Student: How can a nanobody grip a mostly helical site that mixes greasy side chains, small serines and negative charges?

The target is the bacterial hydrogenase maturation factor HypA: MHELSIVSGIVESVLDFVEAREIKKVLGVRLAVGELTHLEIEQLQFCYTALVEQTAVQGSTLEVDVVPARVSCPHCLYEGLPKYWEDALSMAPVPTLQCPQCGKATEATQGHECAIKTIKYVT

The starting nanobody is: EVQLVESGGGLVQPGRSLTLSCAASGSTSSLHAMGWYRQAPGKQRELVAAIARSVADYADSVKGRFTISRDNAKNSIYLQMNSLRPEDTALYYCARIATWGDEYDYWGQGTQVTVSS

Computed backbone of the complex, before any changes:
């Protein structure tokens, strides 16, 4: 459900962009999404396709670049990749805010991004 | 500014149905996601159902039982709740769901749903 609300805001932004310009067709939108958002990329793309129907940007696609998580530990001064959680049933590691050096809570310095990088279009 | 007013809550027996209504006043784009949150005593608030334009999504715990709908002419959203269970007991909030940073920009006062024998 977070995916639906995020994508609805993205589509509104793209429509505002198109309205201000002489654009004949939008081909696609490239989005930067941080690992720490835990957003499902396929769900984002599904919501995008559904929300652009019957709009000026119908038929365009959503491409997603994953931005790696990075953390800073205020306890042991570690800076770098977070500790990843591996679940036996999971196909991919899940980033945490746990320090890989001391095990205490960290602050994210990267990984919460959710922003439009580019809009590809034809004039 | 957006103002949201919920109605339709009440006390019902398990297996029964209720319809919640949310009337919005002020400017709201059909592209903004609107939804229903609920909070039971001692639990975290959870997003139950969301709608943007004609696209809806649901929490797994209510899928197949709850239906969200939107009437743009009346500037309203609805939650049809079927096959109600005691665990659906909560204060239900209508909200405009935030797209960045916050869970929601605007919300109403809530309407209580109690499912009990």
């Amino acid at each position: 459900m977070h995916e639906l609300s995020i994508v609805s805001g993205i589509v509104e932004s793209v429509l505002d962009f198109v309205e201000a310009r002489e654009i004949k067709k939008v081909l696609g939108v490239r989005l930067a999404v941080g690992e720490l958002t835990h957003l499902e990329i396929e769900q984002l793309q599904f919501c995008y396709t559904a929300l652009v129907e019957q709009t000026a940007v119908q038929g365009s696609t959503l491409e997603v670049d994953v931005v790696p998580a990075r953390v800073s530990c205020p306890h042991c001064l570690y800076e770098g990749l977070p500790k990843y959680w591996e679940d036996a049933l999971s196909m991919a590691p899940v980033p945490t805010l746990q320090c890989p050096q001391c095990g205490k809570a960290t602050e994210a310095t990267q990984g919460h991004e959710c922003a439009i990088k580019t809009i590809k279009y034809v004039t | 500014e957006v103002q949201l007013v919920e109605s339709g809550g009440g006390l019902v027996q398990p297996g029964r149905s209720l319809t919640l209504s949310c009337a919005a006043s002020g400017s709201t784009s059909s592209l903004h996601a609107m939804g229903w949150y609920r909070q039971a005593p001692g639990k975290q608030r959870e997003l139950v159902a969301a709608i943007a334009r004609s696209v809806a999504d649901y929490a797994d715990s209510v899928k197949g039982r709850f239906t969200i709908s939107r009437d743009n002419a009346k500037n309203s959203i609805y939650l049809q709740m079927n096959s109600l269970r005691p665990e659906d007991t909560a204060l239900y909030y209508c909200a405009r769901i935030a797209t960045w940073g916050d869970e929601y920009d605007y919300w109403g006062q809530g309407t209580q749903v109690t499912v009990s024998s």

Tutor: All structures and outcomes here are computed predictions, plausible but untested by experiment. Numbering runs sequentially along each chain, and replacements are always in the binder. Initially, CDR1 lies against target Ser5, Ser8, Val11 and Glu12, CDR2 covers target Met1, Leu4 and Leu51, and CDR3 meets target Ser5 and Gly9.

Student: What does p.Ser29Thr/p.His32Asp/p.Arg53Lys/p.Trp100Tyr do?

Tutor: It is predicted to diminish binding. Binder Arg53 originally touches target Leu51 and hydrogen-bonds to target Glu53's backbone, while the other three only graze HypA. The mutant has no reliable pose to explain the loss.

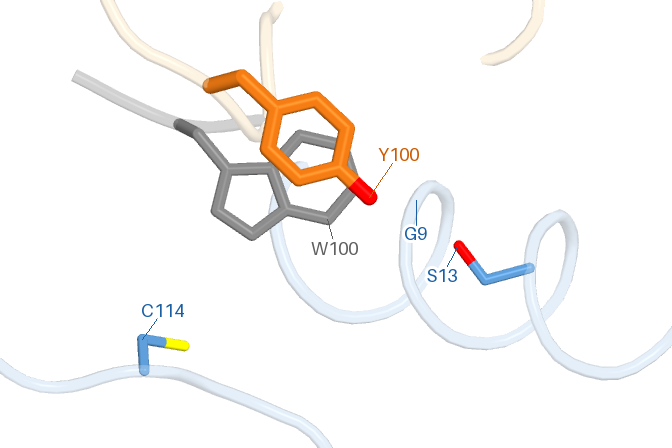
Binder p.Trp100Tyr is overlaid near target Gly9, Ser13 and Cys114, with the old side chain gray, the new orange and the target blue. In every panel, a dashed line is a polar contact in that particular model; the text follows the consensus of the predictions, so the two can differ.

Student: And p.Arg53Thr/p.Asp57Leu/p.Ala98His?

Tutor: Predicted affinity falls. Threonine may be too short to reach target Glu53's backbone, and leucine removes the charge beside target Met1, but the new contacts are uncertain.

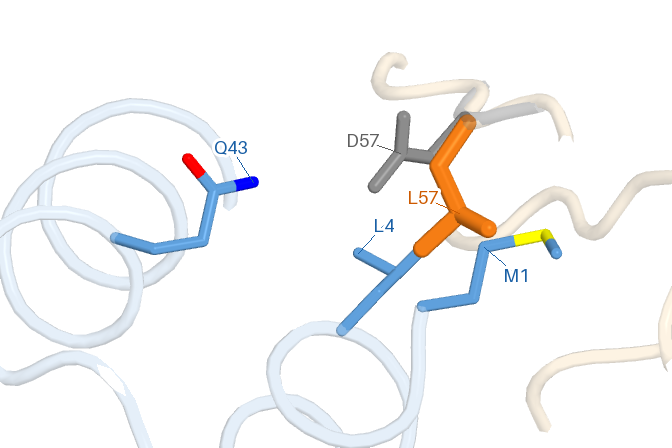
Binder p.Asp57Leu is overlaid near target Met1, Leu4 and Gln43.

Student: What about p.Ser29Arg/p.His32Tyr/p.Ala33Ser?

Tutor: This CDR1 set is predicted to be harmful. Binder Ser29 and His32 skim target Glu12, and Ala33 rests on target Ser5. Without a dependable pose, the cause stays open.

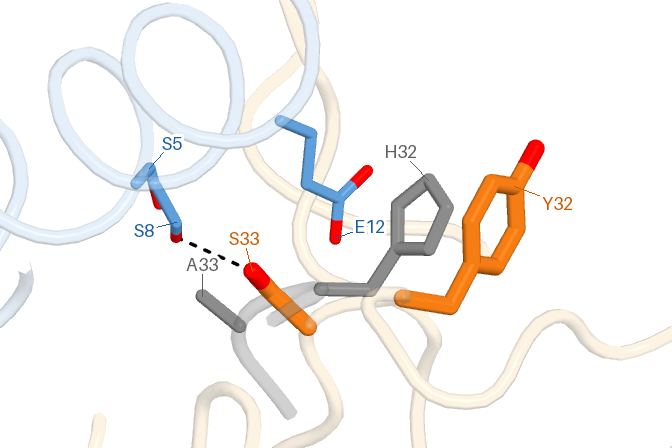
Binder p.His32Tyr/p.Ala33Ser appears with target Ser5, Ser8 and Glu12.

Student: How does p.Ala52Tyr/p.Arg53Ile/p.Asp57Trp/p.Ala59Gln fare?

Tutor: Predicted affinity falls. Binder Ala52 nestles against target Leu4 and Leu51, where a ring might not fit, though this mutant cannot be placed reliably.

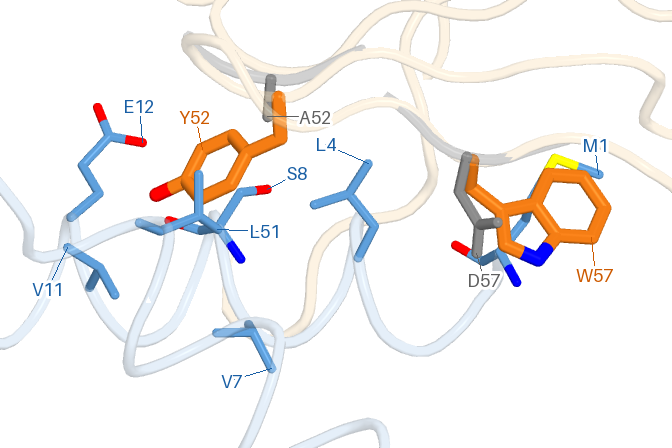
Binder p.Ala52Tyr/p.Asp57Trp is overlaid near target Met1, Leu4 and Leu51.

Student: And p.Ala52Phe/p.Ile97Tyr/p.Ala98Tyr?

Tutor: It is predicted to diminish binding. Rings replace smaller side chains facing target Leu4, Leu51 and Ser5. Crowding is plausible, but no trustworthy pose confirms it.

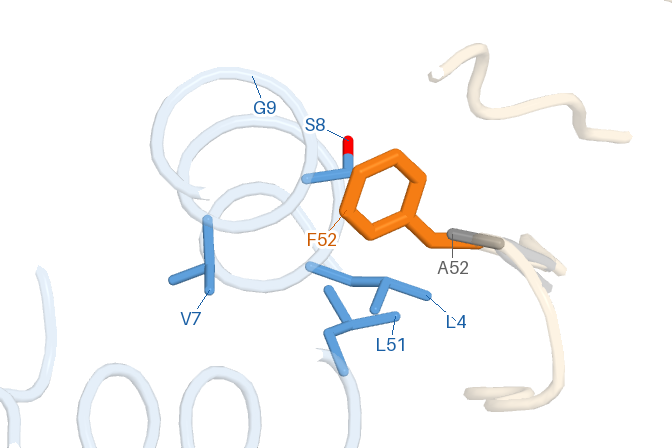
Binder p.Ala52Phe is overlaid near target Leu4, Val7 and Leu51.

Student: What happens with p.Leu31Thr/p.Arg53Lys/p.Asp57Tyr/p.Thr99Ile?

Tutor: The set is predicted to be harmful, so the start remains the best design so far. Threonine may cover target Val11 less well than binder Leu31 does, although the mutant's placement is unresolved.

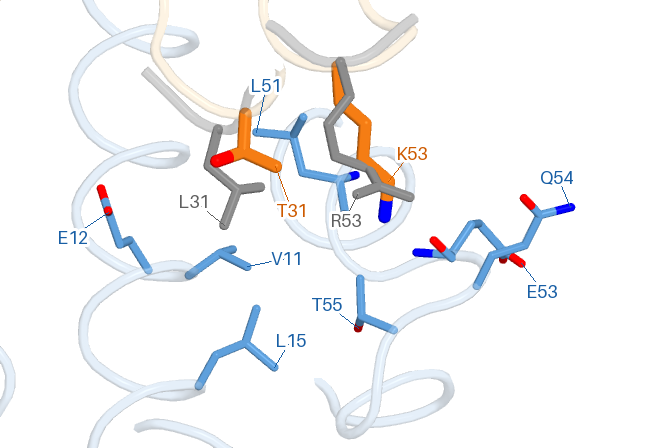
Binder p.Leu31Thr/p.Arg53Lys is overlaid near target Val11, Glu12, Leu51 and Glu53.

Student: What about p.Ala33Val/p.Arg53Lys/p.Trp100Tyr/p.Asp102Arg?

Tutor: It is predicted to boost binding, and all four replacements carry forward. Binder Tyr100 settles against target Ile6, Gly9 and Ile10, whereas tryptophan only brushed the surface. Arg102 forms a salt bridge with target Glu12, which aspartate's negative charge cannot do. Position 33 shifts from target Ser5 to Leu4, a hydrophobic match for valine, and Lys53 hydrogen-bonds to the backbone of target Leu51 as well as Glu53. Binder Val55 and Ile97 lose some packing. No replacement alone can take the credit.

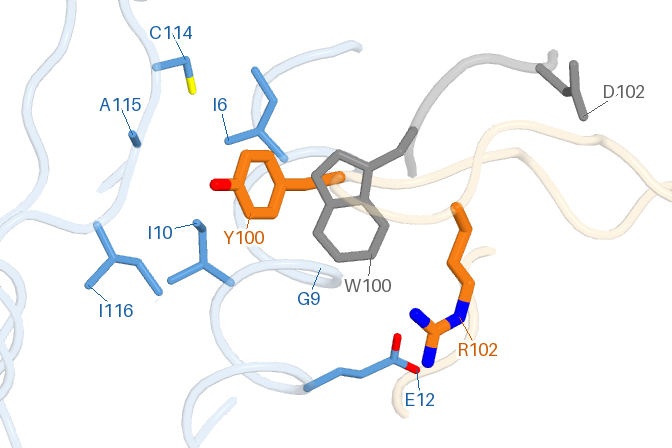
Binder p.Trp100Tyr/p.Asp102Arg is overlaid near target Ile6, Gly9, Ile10 and Glu12.

Student: From there, what does p.Ser29Thr/p.His32Ser/p.Ser54Gly/p.Ala56Thr do?

Tutor: Predicted affinity falls sharply, and no convincing pose emerges. Of these residues, only His32 even grazes the target, at Glu12, so contacts do not explain it.

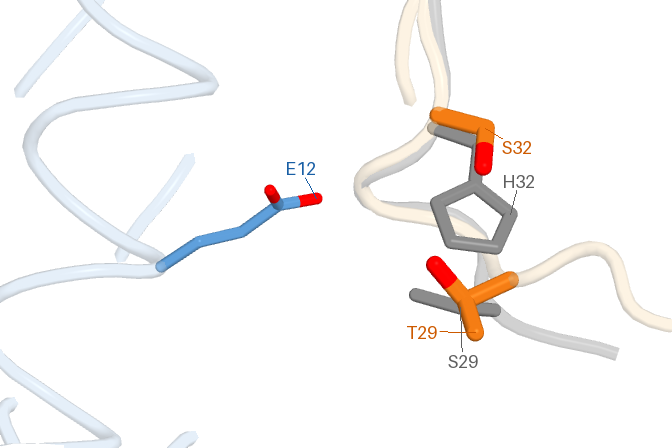
Binder p.Ser29Thr/p.His32Ser appears with target Glu12.

Student: And p.Thr28Ile/p.His32Lys/p.Tyr104Glu?

Tutor: This set is predicted to be helpful and gives the best design so far. Binder Lys32 turns histidine's glancing contact with target Glu12 into packing and a salt bridge. Arg102 also gains packing there, while Thr99 loosens from target Ser5. Positions 28 and 104 make no lasting contact before or after, so charge pairing is a plausible explanation, though it is not isolated.

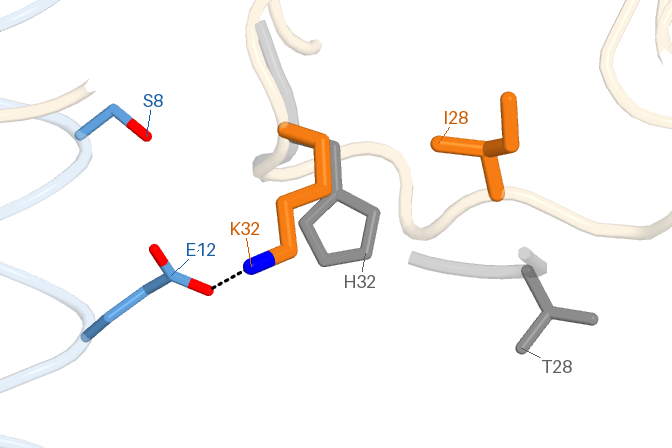
Binder p.Thr28Ile/p.His32Lys appears with target Ser8 and Glu12.

Student: How does p.Ser29Lys/p.Ser54Gly/p.Thr99Arg fare?

Tutor: It is predicted to diminish binding greatly. Neither serine steadily touches HypA, and Thr99 only skims the target helix between Ser5 and Glu12. Glycine might loosen CDR2, but there is no reliable pose to judge by.

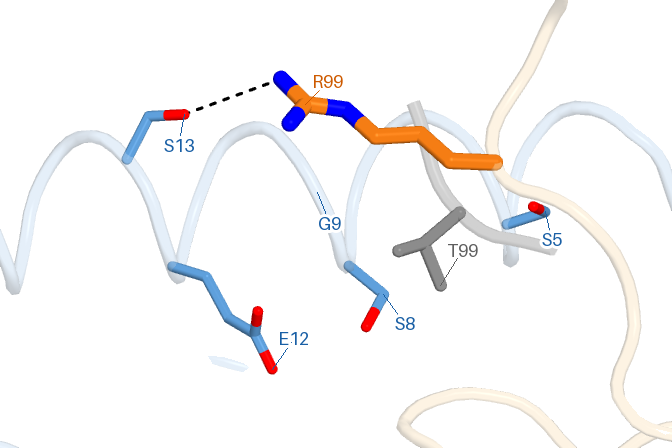
Binder p.Thr99Arg appears with target Ser5, Ser8, Gly9 and Glu12.

Student: What about p.Val55Leu/p.Asp57Gly/p.Tyr100Phe/p.Arg102Tyr?

Tutor: Predicted affinity falls steeply. In the best design so far, Arg102 pairs with target Glu12 and Asp16, while Asp57 and Tyr100 hydrogen-bond to the target backbone at Met1 and Cys114, respectively. Removing those polar groups probably costs these bonds, though the new arrangement is unclear.

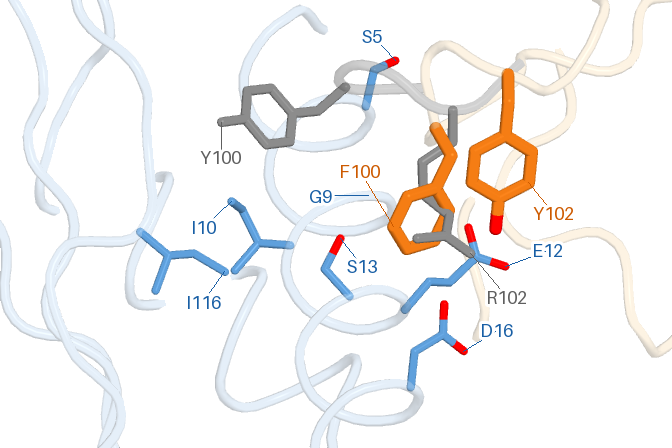
Binder p.Tyr100Phe/p.Arg102Tyr is overlaid near target Ile10, Glu12, Ser13 and Asp16.

Student: And p.Leu31Phe/p.Val33Ala/p.Tyr58Phe/p.Thr99Tyr?

Tutor: It is predicted to be very harmful. Binder Leu31 fits against target Val11 and Leu51, and Val33 against target Leu4. Resizing both could spoil that fit, but the mutant has no credible pose.

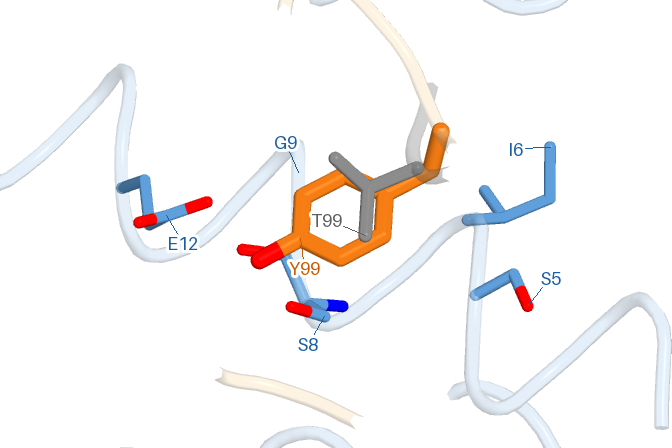
Binder p.Thr99Tyr is overlaid near target Ser5, Ser8, Gly9 and Glu12.

Student: What happens with p.Leu31Glu/p.Ile51Tyr/p.Ala98Tyr/p.Arg102Thr?

Tutor: A large fall in affinity is predicted. With placement uncertain, I can only infer that glutamate suits target Val11 and Leu51 poorly, and that threonine forfeits the salt bridges to target Glu12 and Asp16.

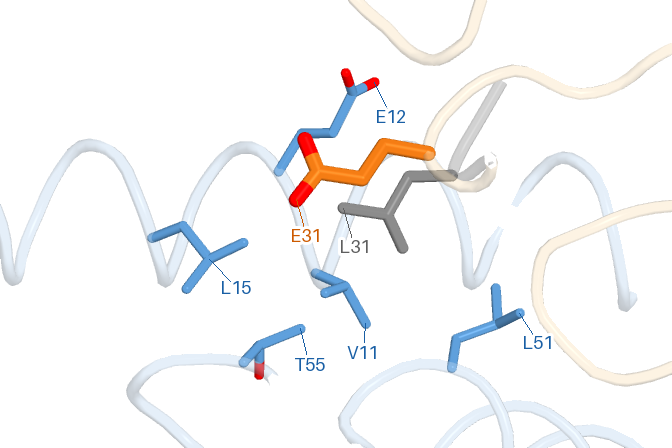
Binder p.Leu31Glu is overlaid near target Val11, Glu12 and Leu51.

Student: What does p.Lys32Arg/p.Tyr58Phe/p.Tyr100Asn/p.Arg102Tyr do?

Tutor: It is predicted to diminish binding. Binder Arg32 keeps the charge but loses the salt bridge to target Glu12. Asn100 gives up tyrosine's hold on target Ile6, Ile10 and Cys114, and Tyr102 lies against target His2 instead of pairing with the acids. Position 58 still just brushes target Met1. Any of these losses could contribute.

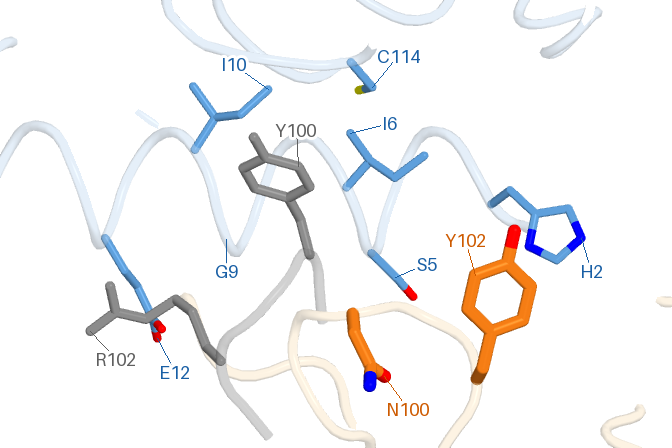
Binder p.Tyr100Asn/p.Arg102Tyr appears with target His2, Ile6, Glu12 and Cys114.

Student: And p.Ser29Lys/p.Lys32Ser/p.Ala56Thr/p.Thr99Arg?

Tutor: Predicted affinity rises, and these replacements are kept. Binder Lys29 and Arg99, at previously loose positions, now form salt bridges with target Glu12, taking over from positions 32 and 102. Arg99 also hydrogen-bonds to target Ser8, and Ala98's backbone to target Ser5, which loses its bond to Tyr100. Ser32 and Thr56 make no stable contact.

The same Lys29 and Arg99 fare badly alongside Gly54 and Lys32, so context matters. The glycine or crowded positive charges might explain the difference.

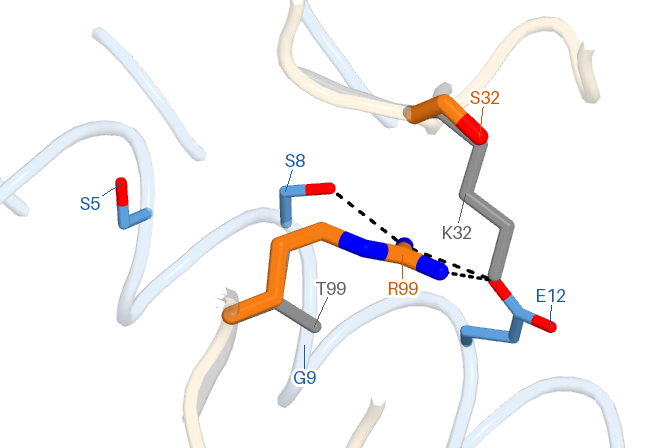
Binder p.Lys32Ser/p.Thr99Arg appears with target Ser5, Ser8, Gly9 and Glu12.

Student: What about p.Leu31Asn/p.Lys53Met/p.Val55Asn?

Tutor: The set is predicted to be very harmful. Polar asparagines replace side chains covering target Leu4, Val11 and Leu51, and methionine cannot donate lysine's hydrogen bonds to the target backbone. Both could matter, but the pose is unresolved.

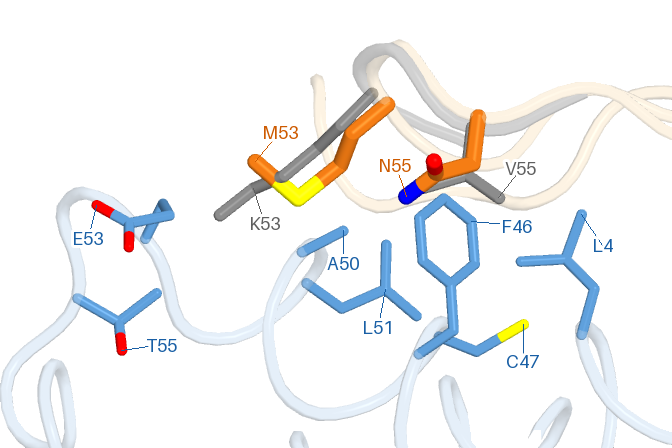
Binder p.Lys53Met/p.Val55Asn is overlaid near target Leu4, Leu51 and Glu53.

Student: How does p.Arg99Thr/p.Tyr100Phe/p.Arg102Asn fare?

Tutor: Predicted affinity falls sharply. Binder Thr99 touches target Ser5 but loses arginine's bonds to Ser8 and Glu12, and Asn102 lets go of target Glu12, Ser13 and Asp16. Phe100 still meets target Ile6 and Cys114 but lacks the hydroxyl for the latter's backbone. This suggests that packing alone cannot replace these polar interactions.

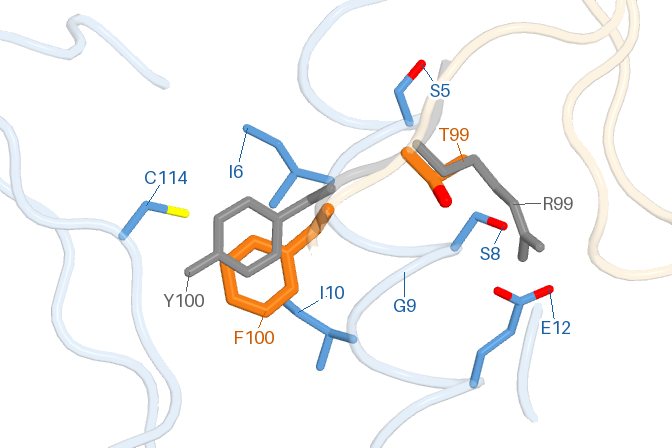
Binder p.Arg99Thr/p.Tyr100Phe appears with target Ser5, Ile6, Glu12 and Cys114.

Student: And p.Ala50Trp/p.Val55Leu/p.Ala59Thr/p.Arg99Leu?

Tutor: It is predicted to diminish binding greatly. Added bulk at binder positions 50 and 55 may crowd target Leu4, and Leu99 cannot pair with target Glu12. No dependable pose separates these possibilities.

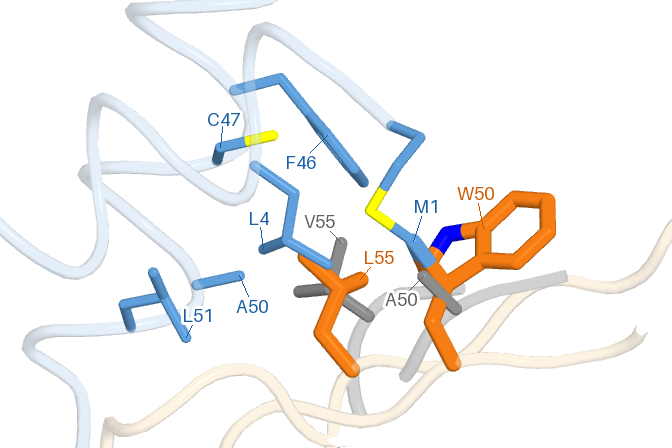
Binder p.Ala50Trp/p.Val55Leu appears with target Met1, Leu4, Phe46 and Leu51.

Student: Which design is best overall?

Tutor: The one produced by p.Ser29Lys/p.Lys32Ser/p.Ala56Thr/p.Thr99Arg, which also inherits Ile28, Val33, Lys53, Tyr100, Arg102 and Glu104. Its predicted binding is far better than the start's, with moderate confidence in the interface.

Its sequence is: EVQLVESGGGLVQPGRSLTLSCAASGSIKSLSVMGWYRQAPGKQRELVAAIAKSVTDYADSVKGRFTISRDNAKNSIYLQMNSLRPEDTALYYCARIARYGREEDYWGQGTQVTVSS

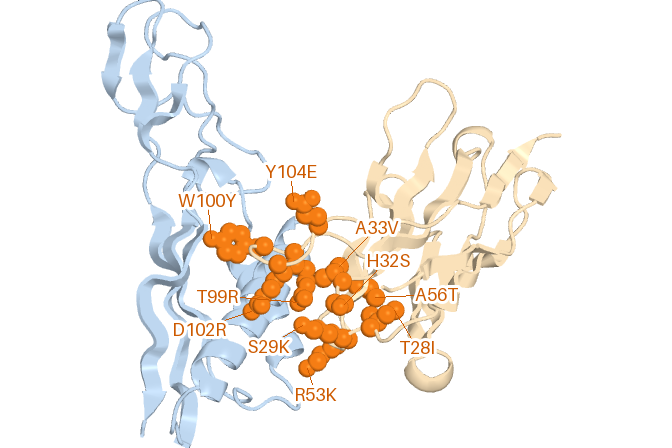
The whole complex shows the target in pale blue and the binder in pale orange, with side chains that differ from the start as orange spheres.

Student: So what does this target want from a binder?

Tutor: The predictions favor long, positive side chains facing target Glu12 and Asp16, here binder Lys29, Arg99 and Arg102. Over target Leu4, Val11 and Leu51, they favor modest hydrophobic ones: binder Leu31, Val33, Ala52 and Val55. They also favor hydrogen bonds to the target backbone, from binder Lys53, Asp57 and Tyr100, whose ring also covers target Ile6.

They disfavor mutants that put bulky rings at binder positions 31, 50 or 52, make 31 or 55 polar, or remove the CDR3 arginines or Tyr100. Because every mutant combines replacements, these preferences are inferences about sets of changes.